The target is a YtxH domain-containing protein from Candidatus Magasanikbacteria, possibly a single domain of it.

Target sequence: MGKFNKGVVLGGVLGAALVWLNTTTKGKEYRSKLVDHAAEVYERVKQEVQESGAMEKMNRNKYVALVKKTVDKYAIENDMAQNVKNMLVRLLSSQWTTFKKEIKK

Starting antibody Fv, numbered sequentially along each chain: VH: EVQLQQSGPELVKPGASVKISCKASGYPFSSPLINWVKQSHGKSLEWIGDIDLDSGDTSYNQKFKARATLTVDKSSSTAYMELRSLTSEDSAVYYCVKAVEYSGGRNILRVWGTGTTVTVSS VL: DIVMTQSPASLAVSLGQRATISCRASKSLYDEGYNFLHWYQQKPGQPPKLLIYLASTLLSGVPVRFSGSGSGTDFTLNIHPVEEEDVATYYCQHSLELPVTFGSGTKLEIK

The two are predicted to dock like this:
Amino acid sequence: MGKFNKGVVLGGVLGAALVWLNTTTKGKEYRSKLVDHAAEVYERVKQEVQESGAMEKMNRNKYVALVKKTVDKYAIENDMAQNVKNMLVRLLSSQWTTFKKEIKK
Amino acid sequence: EVQLQQSGPELVKPGASVKISCKASGYPFSSPLINWVKQSHGKSLEWIGDIDLDSGDTSYNQKFKARATLTVDKSSSTAYMELRSLTSEDSAVYYCVKAVEYSGGRNILRVWGTGTTVTVSS
Amino acid sequence: DIVMTQSPASLAVSLGQRATISCRASKSLYDEGYNFLHWYQQKPGQPPKLLIYLASTLLSGVPVRFSGSGSGTDFTLNIHPVEEEDVATYYCQHSLELPVTFGSGTKLEIK
């Protein structure tokens, strides 16, 4: 429950019209890898908040700012295109409610 | 796993042109930003310019702008650098480099190609 | 253009000791909360490899004996402890604005 929900992220990304991502072998591989990157970034954001002790001061704006910074560094490490960075930021920014629940334990 | 394969060494005469290829093999998330860097004997590194493999948009170092042309072939994911009116000072190793955009067009040179040695004989 | 001044041009260090390489920019590289200064390692016959980006962030997989520090115009690369595999030329490079420029390099040797 408190972990990054790959199923919710996949539903959000694919809810509209990306049939290729659901119906081809390469599309499914692309989708799986994208979700794995999103999960890794989410865990880095969580670890940063836990290590800094900022859990009680965390709000949506600070969370989104940290997501953006974390994605920027992650993209450098992984040679990522800008459009992939933007997608990761959107996906992870939408996870504030889940993140908030996880860090308040 | 991202690789930049460059064309082989070139031996050319002064006044000639050379065209170097850089084939990007990679996964679907890889950056399209290809930079070109000259390394002269004596270790100097100089940025020549960059090109986006997707859009074809270019930027040039003013020092090279009159003699350098960057192009792409989207179907083969190959970038090209042509350098014209060669002199002995153009004898160098030329690298293509994938860059990742960090902030507002500020790029970090992340993955370097194999290098292409150009020798301009007198 | 921003001038990048590296020192020393060459450096000989005993195994296990500290190597310190300086890089000075003709203009502050600080903007938007970051220093746009990067460090590369180039071994003989190989292309350069990114070691450190944004002054102090180690690229994943780079040994922790490498560290970067500094802000504004003055930056330092430290290697401690120096190992045999660290024999290379090291370059600083800024990405604040175009054209990006490099330092002249520092050759590290084991004495």

All structures and binding effects are computed estimates, and none has been tested experimentally.

## Trial 1: VL 34

Histidine in place of VL Tyr34 leaves predicted affinity essentially unchanged, so the starting design remains the reference, the best design so far. This CDR-L1 tyrosine only grazes target Lys69, and histidine makes no persistent contact, so little appears to be lost.

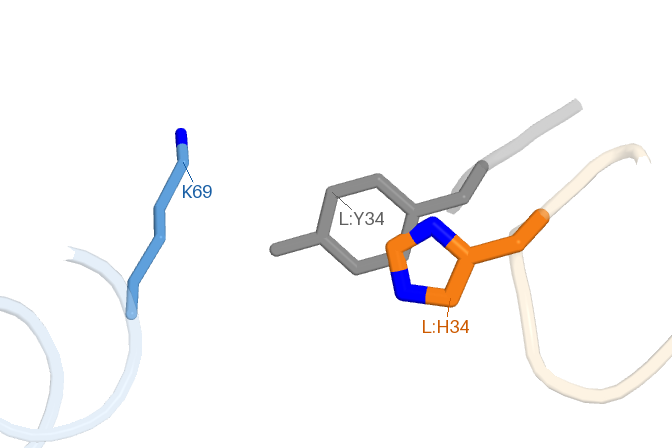
Histidine (orange) in place of VL Tyr34 (gray), with target Lys69 (blue). Only one of the repeated predictions is pictured each time, with dashes for its possible hydrogen bonds; the text counts only contacts that most of the models share.

## Trial 2: VH 30

With alanine in place of VH Ser30, the modelled interface is about as good, and serine stays. Alanine gives up a hydrogen bond from CDR-H1 to target Asp79 and merely brushes Asp79, Met80 and Ala81. The hydroxyl therefore seems dispensable.

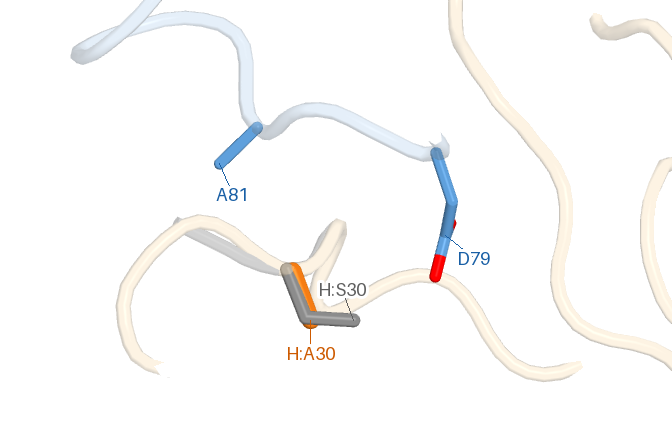
Alanine in place of VH Ser30, with target Asp79 and Ala81.

## Trial 3: VH 30

Tyrosine in place of VH Ser30 is predicted to diminish binding. No reliable pose emerges. Since alanine also forfeits serine's bond to target Asp79 yet is tolerated, the ring's bulk is the likelier cause.

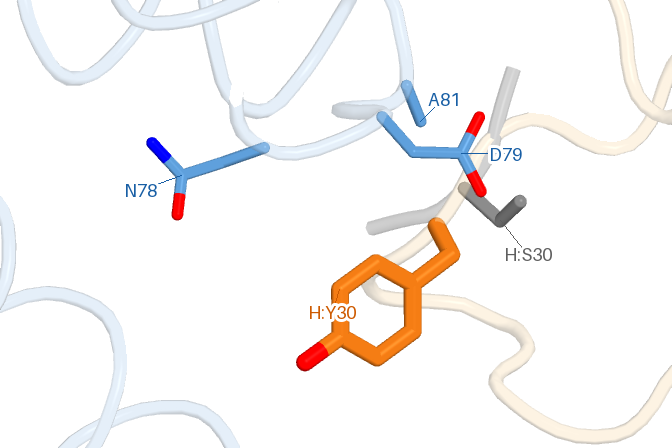
Tyrosine in place of VH Ser30, with target Asn78, Asp79 and Ala81.

## Trial 4: VL 53 and 60

Methionine in place of VL Tyr53 and glycine in place of VL Ser60 give much lower predicted affinity. The variant's placement is uncertain. In the reference, the framework tyrosine rests against target Lys73 and Ile76, while the CDR-L2 serine skims Glu77. Losing the flat ring may matter, as may glycine's flexibility.

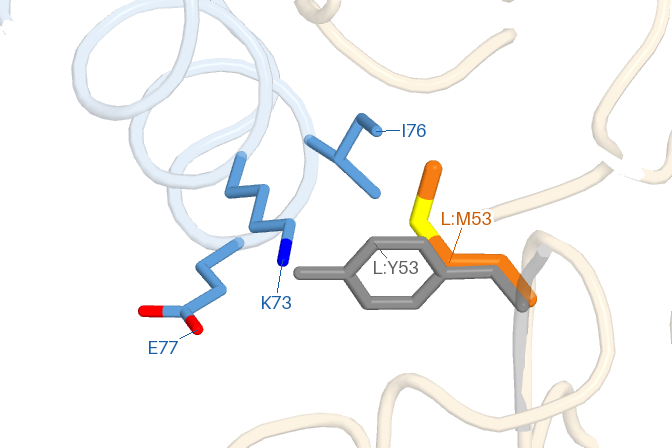
Methionine in place of VL Tyr53, overlaid on the reference pose, with target Lys73, Ile76 and Glu77.

## Trial 5: VH 29 and 100, VL 60

With valine in place of VH Phe29, leucine in place of VH Val100 and lysine in place of VL Ser60, the design is expected to be a weaker binder. It has no dependable pose. Phe29 ordinarily lies against target Tyr30, Lys33, Leu34, His37 and Val84, a patch valine is probably too small to cover. Leucine could also disturb Val100's fit against target Ala75, Ile76 and Asp79, and lysine adds charge near Glu77.

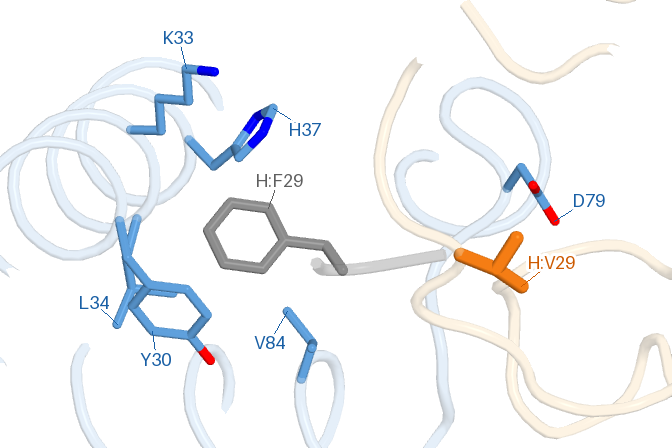
Valine in place of VH Phe29, overlaid on the reference pose, with target Tyr30, Lys33, Leu34, His37, Asp79 and Val84.

## Trial 6: VH 28 and 98

The modelled interface deteriorates sharply with phenylalanine in place of VH Pro28 and isoleucine in place of VH Lys98. Pro28 meets target Tyr30 and Lys98 meets Asp79 in the reference, whereas the variant cannot be positioned confidently. Losing proline's constraint on CDR-H1, or a positive charge beside the aspartate, could be responsible.

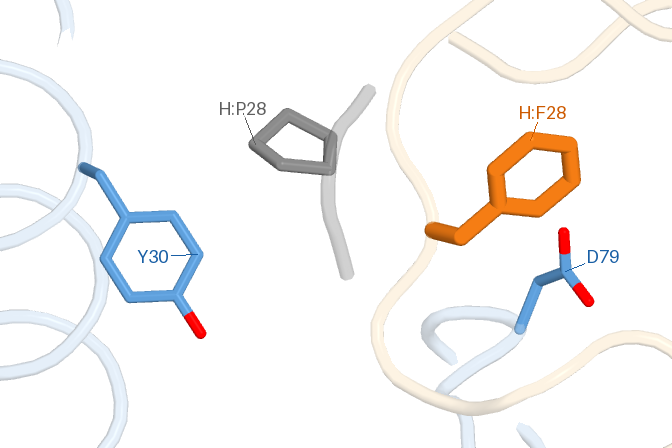
Phenylalanine in place of VH Pro28, overlaid on the reference pose, with target Tyr30 and Asp79.

## Trial 7: VH 29, 98 and 110

Isoleucine in place of VH Phe29, asparagine in place of VH Lys98 and tyrosine in place of VH Arg110 are predicted to diminish binding greatly. No convincing pose results. Besides the Phe29 ring and the lysine beside target Asp79, this removes an arginine that hydrogen-bonds to the backbone of target Ile76 and Glu77. Any of these losses could contribute.

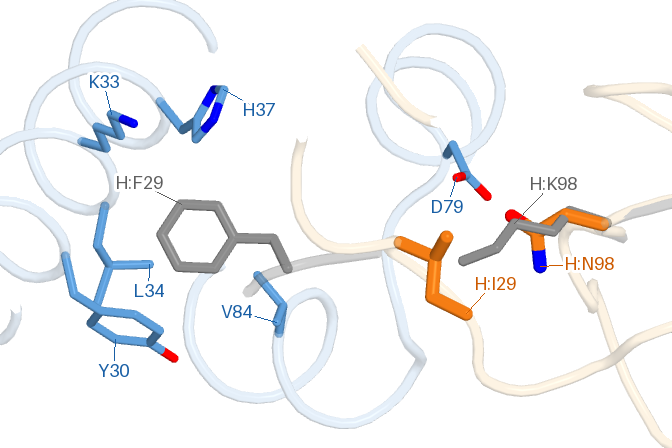
Isoleucine and asparagine in place of VH Phe29 and Lys98, overlaid on the reference pose, with target Tyr30, Lys33, Leu34, His37, Asp79 and Val84.

## Trial 8: VH 101, VL 59

Leucine in place of VH Glu101 and phenylalanine in place of VL Leu59 give higher predicted affinity, and this becomes the reference. In CDR-H3, Leu101 keeps the backbone hydrogen bond to target Lys85 and adds contact with Gln82. In CDR-L2, Phe59 reaches target Ile76 as well as Glu77. VH Ser31 gains a backbone hydrogen bond to target Asp79, which VH Arg110 now also touches. Broader nonpolar contact plausibly helps, though neither replacement is tested alone.

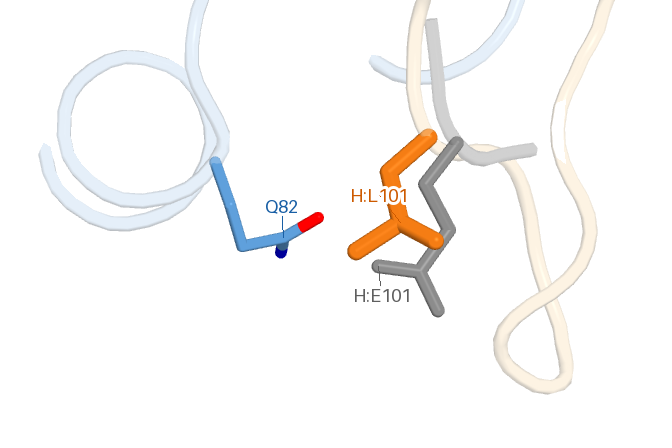
Leucine in place of VH Glu101, with target Gln82.

## Trial 9: VH 30, 31 and 99

Valine in place of VH Ser30, leucine in place of VH Ser31 and tyrosine in place of VH Ala99 make for a much weaker expected binder. Its pose is unresolved. Both serines hydrogen-bond to target Asp79 in the reference, and larger hydrophobic groups may crowd that approach. Ala99 has no lasting target contact, so tyrosine might act by distorting CDR-H3.

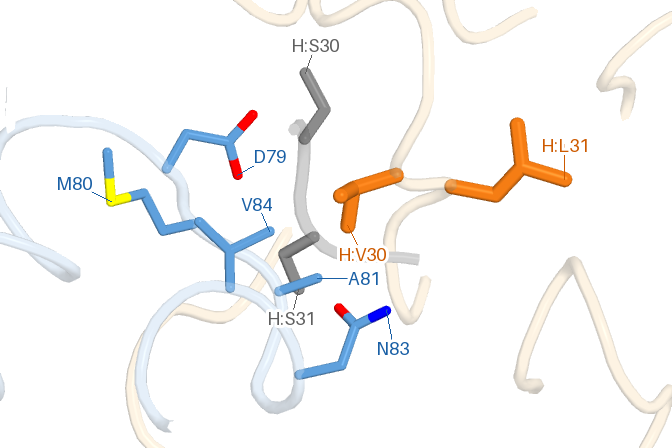
Valine and leucine in place of VH Ser30 and Ser31, overlaid on the reference pose, with target Asp79, Met80, Ala81, Asn83 and Val84.

## Trial 10: VH 103 and 105, VL 58

With glycine in place of VH Ser103, serine in place of VH Gly105 and histidine in place of VL Leu58, the modelled interface improves. All are carried forward. Gly103 forms a backbone hydrogen bond to target Asp72, which serine only grazed. Position 105 stays clear of the target, and position 58 remains marginal at Glu77. Meanwhile, VH Leu101 loses target Gln82 and VH Tyr102 loses Ile76. A shift in CDR-H3 may help, but these mixed contacts do not fully explain the gain.

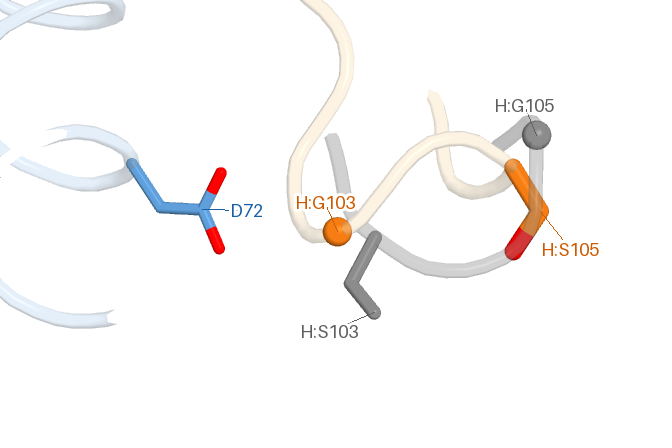
Glycine and serine in place of VH Ser103 and Gly105, with target Asp72.

## Trial 11: VH 31, 101 and 102

Predicted affinity is far lower with tyrosine in place of VH Ser31, isoleucine in place of VH Leu101 and tryptophan in place of VH Tyr102. No trustworthy pose is found. The larger rings may not fit beside target Asp79 and Asp72, and isoleucine's branching could strain the backbone that bonds to target Lys85.

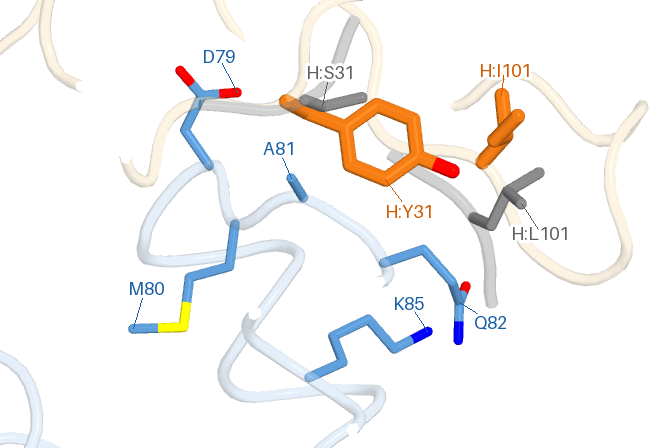
Tyrosine and isoleucine in place of VH Ser31 and Leu101, with target Asp79, Met80, Ala81, Gln82 and Lys85.

## Trial 12: VH 102

Leucine in place of VH Tyr102 is predicted to boost binding and enters the reference. Tyrosine lies against target Asp72, while leucine also engages Ile76. VL Gly33 gains a backbone hydrogen bond to target Lys69, VL Tyr34 bonds to Asp72, and VH Tyr27 settles against Asn78. VH Ser31 and Gly103 give up their recently acquired hydrogen bonds. The smaller aliphatic side chain appears to suit the target helix and let CDR-L1 approach it.

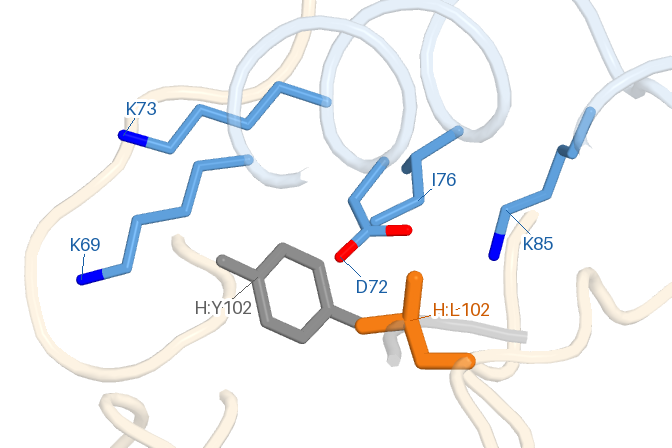
Leucine in place of VH Tyr102, with target Lys69, Asp72, Lys73, Ile76 and Lys85.

## Trial 13: VH 27 and 102

Serine in place of VH Tyr27 and histidine in place of VH Leu102 cause the modelled interface to deteriorate markedly. Serine loses tyrosine's packing and hydrogen bond at target Asn78. Histidine still meets target Asp72 and Ile76, but VL Gly33 and Tyr34 lose their bonds to Lys69 and Asp72. Both CDR-H1 and CDR-L1 thus seem to loosen.

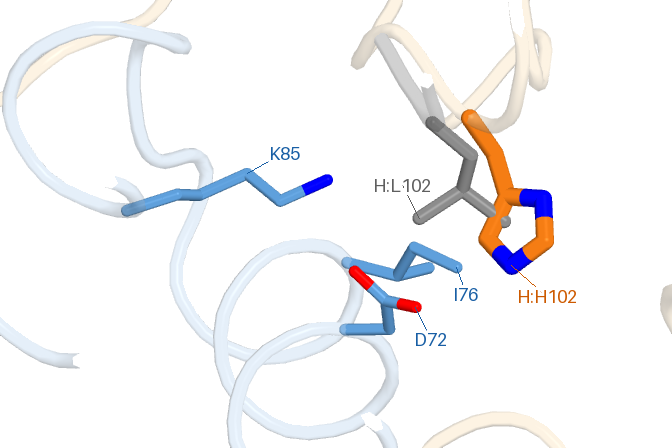
Histidine in place of VH Leu102, with target Asp72, Ile76 and Lys85.

## Trial 14: VH 55

Threonine in place of VH Ser55 has no clear effect on predicted affinity and is not retained. Neither residue makes sustained target contact from CDR-H2, which probably explains the tolerance.

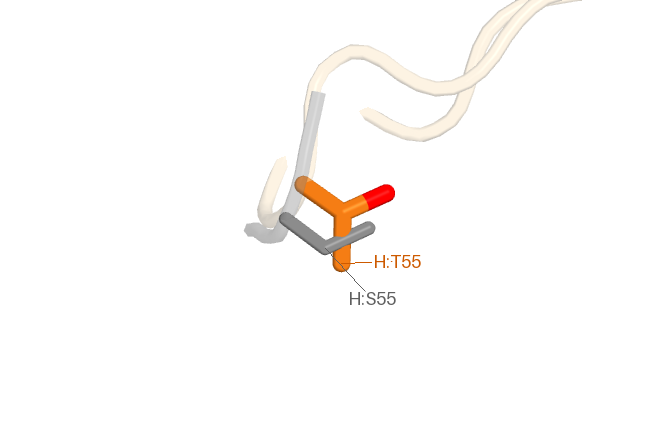
Threonine in place of VH Ser55, with no target residue close enough to show.

## Trial 15: VH 29, 31 and 110

With histidine in place of VH Phe29, glutamate in place of VH Ser31 and lysine in place of VH Arg110, the design is expected to be a far weaker binder. Its orientation is indeterminate. Histidine may be too polar for the patch around target Leu34 and Val84, glutamate could repel target Asp79, and lysine may not reproduce arginine's bonds to the target backbone.

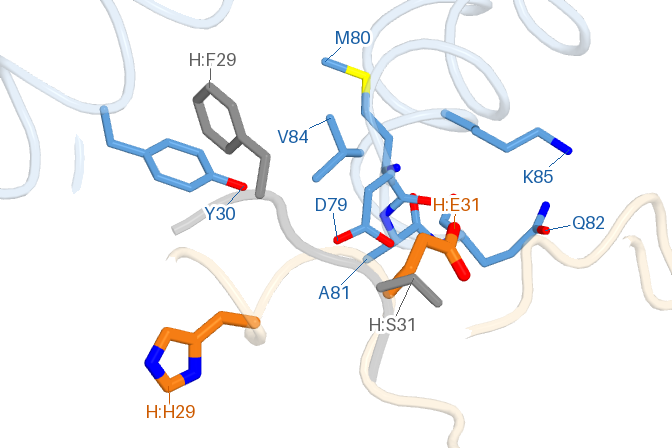
Histidine and glutamate in place of VH Phe29 and Ser31, overlaid on the reference pose, with target Tyr30, Asp79, Met80, Ala81, Gln82, Val84 and Lys85.

## Trial 16: VH 53 and 102

Arginine in place of VH Leu53 and tyrosine in place of VH Leu102 lower predicted affinity. Position 53 stays off the target. Tyrosine keeps target Asp72 but loses Ile76, and the CDR-L1 bonds to Lys69 and Asp72 disappear. VH Tyr27 shifts its packing from target Asn78 to Asp79, to which VH Ser31 regains a bond. This largely reverses trial 12, implicating position 102.

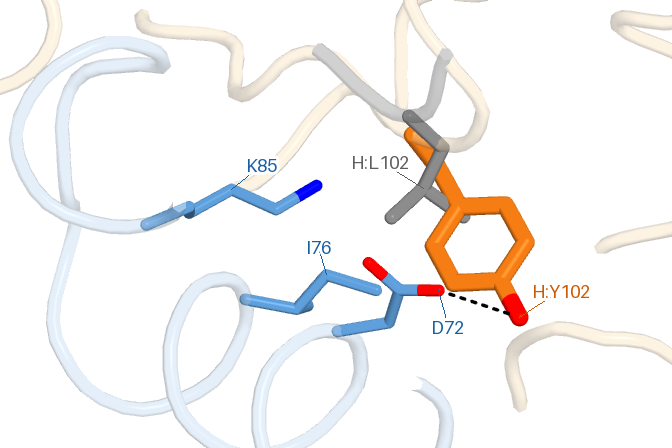
Tyrosine in place of VH Leu102, with target Asp72, Ile76 and Lys85.

## Trial 17: VH 30 and 102, VL 34

Alanine in place of VH Ser30, phenylalanine in place of VH Leu102 and histidine in place of VL Tyr34 are predicted to diminish binding. Alanine drops serine's bond to target Asp79, while phenylalanine preserves contact with Asp72 and Ile76. Histidine abandons target Lys69 and Asp72, VL Gly33 loses its bond to Lys69, and VL Tyr53 leaves Lys73. Although neutral in trial 1, histidine now displaces a well-engaged tyrosine, so it may share responsibility with the ring at 102.

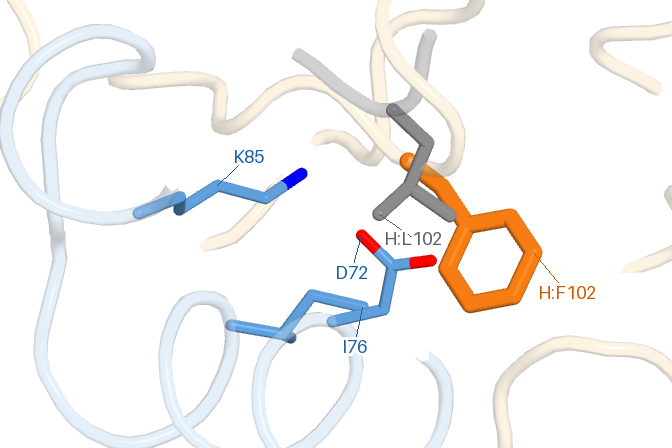
Phenylalanine in place of VH Leu102, with target Asp72, Ile76 and Lys85.

## Final design and target preferences

The best design comes from trial 12 and carries VH Leu101, Leu102, Gly103 and Ser105 with VL His58 and Phe59. Its predicted affinity is much higher than that of the start, and its interface is modelled with moderate confidence.

Final sequence: VH: EVQLQQSGPELVKPGASVKISCKASGYPFSSPLINWVKQSHGKSLEWIGDIDLDSGDTSYNQKFKARATLTVDKSSSTAYMELRSLTSEDSAVYYCVKAVLLGGSRNILRVWGTGTTVTVSS VL: DIVMTQSPASLAVSLGQRATISCRASKSLYDEGYNFLHWYQQKPGQPPKLLIYLASTHFSGVPVRFSGSGSGTDFTLNIHPVEEEDVATYYCQHSLELPVTFGSGTKLEIK

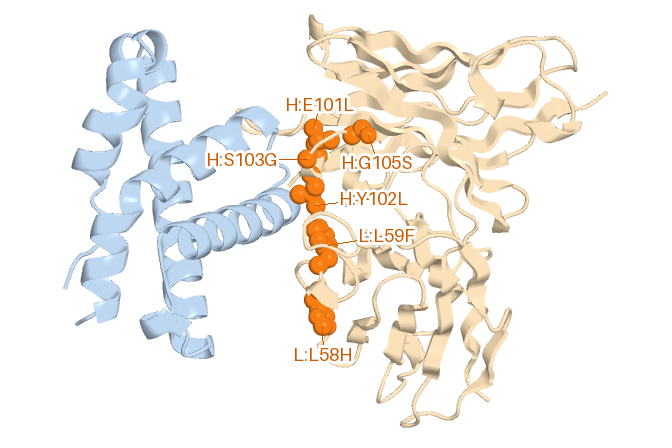
The final complex, with the target pale blue, the binder pale orange and side chains differing from the start as orange spheres.

The predictions favor nonpolar coverage of target Ile76 by VH Val100, Leu102 and Ile108 and VL Tyr53 and Phe59. Leucine at VH 102 is the only gain traced to a single replacement, and it accompanies hydrogen bonds from VL Gly33 and Tyr34 to target Lys69 and Asp72.

Around target Asp79, they favor small residues at VH 30 and 31 and positive charge from VH Lys98, which forms a salt bridge in the final model, and Arg110, which also bonds to the neighbouring target backbone. VH Tyr27 engages target Asn78, and VH Phe29 covers the patch around Leu34 and Val84.

The predictions argue against bulk at VH 30 and rings at VH 102. Enlarging VH Ser31, or giving up the aromatic or basic residues above, also looks unfavorable, although that evidence comes only from combined replacements.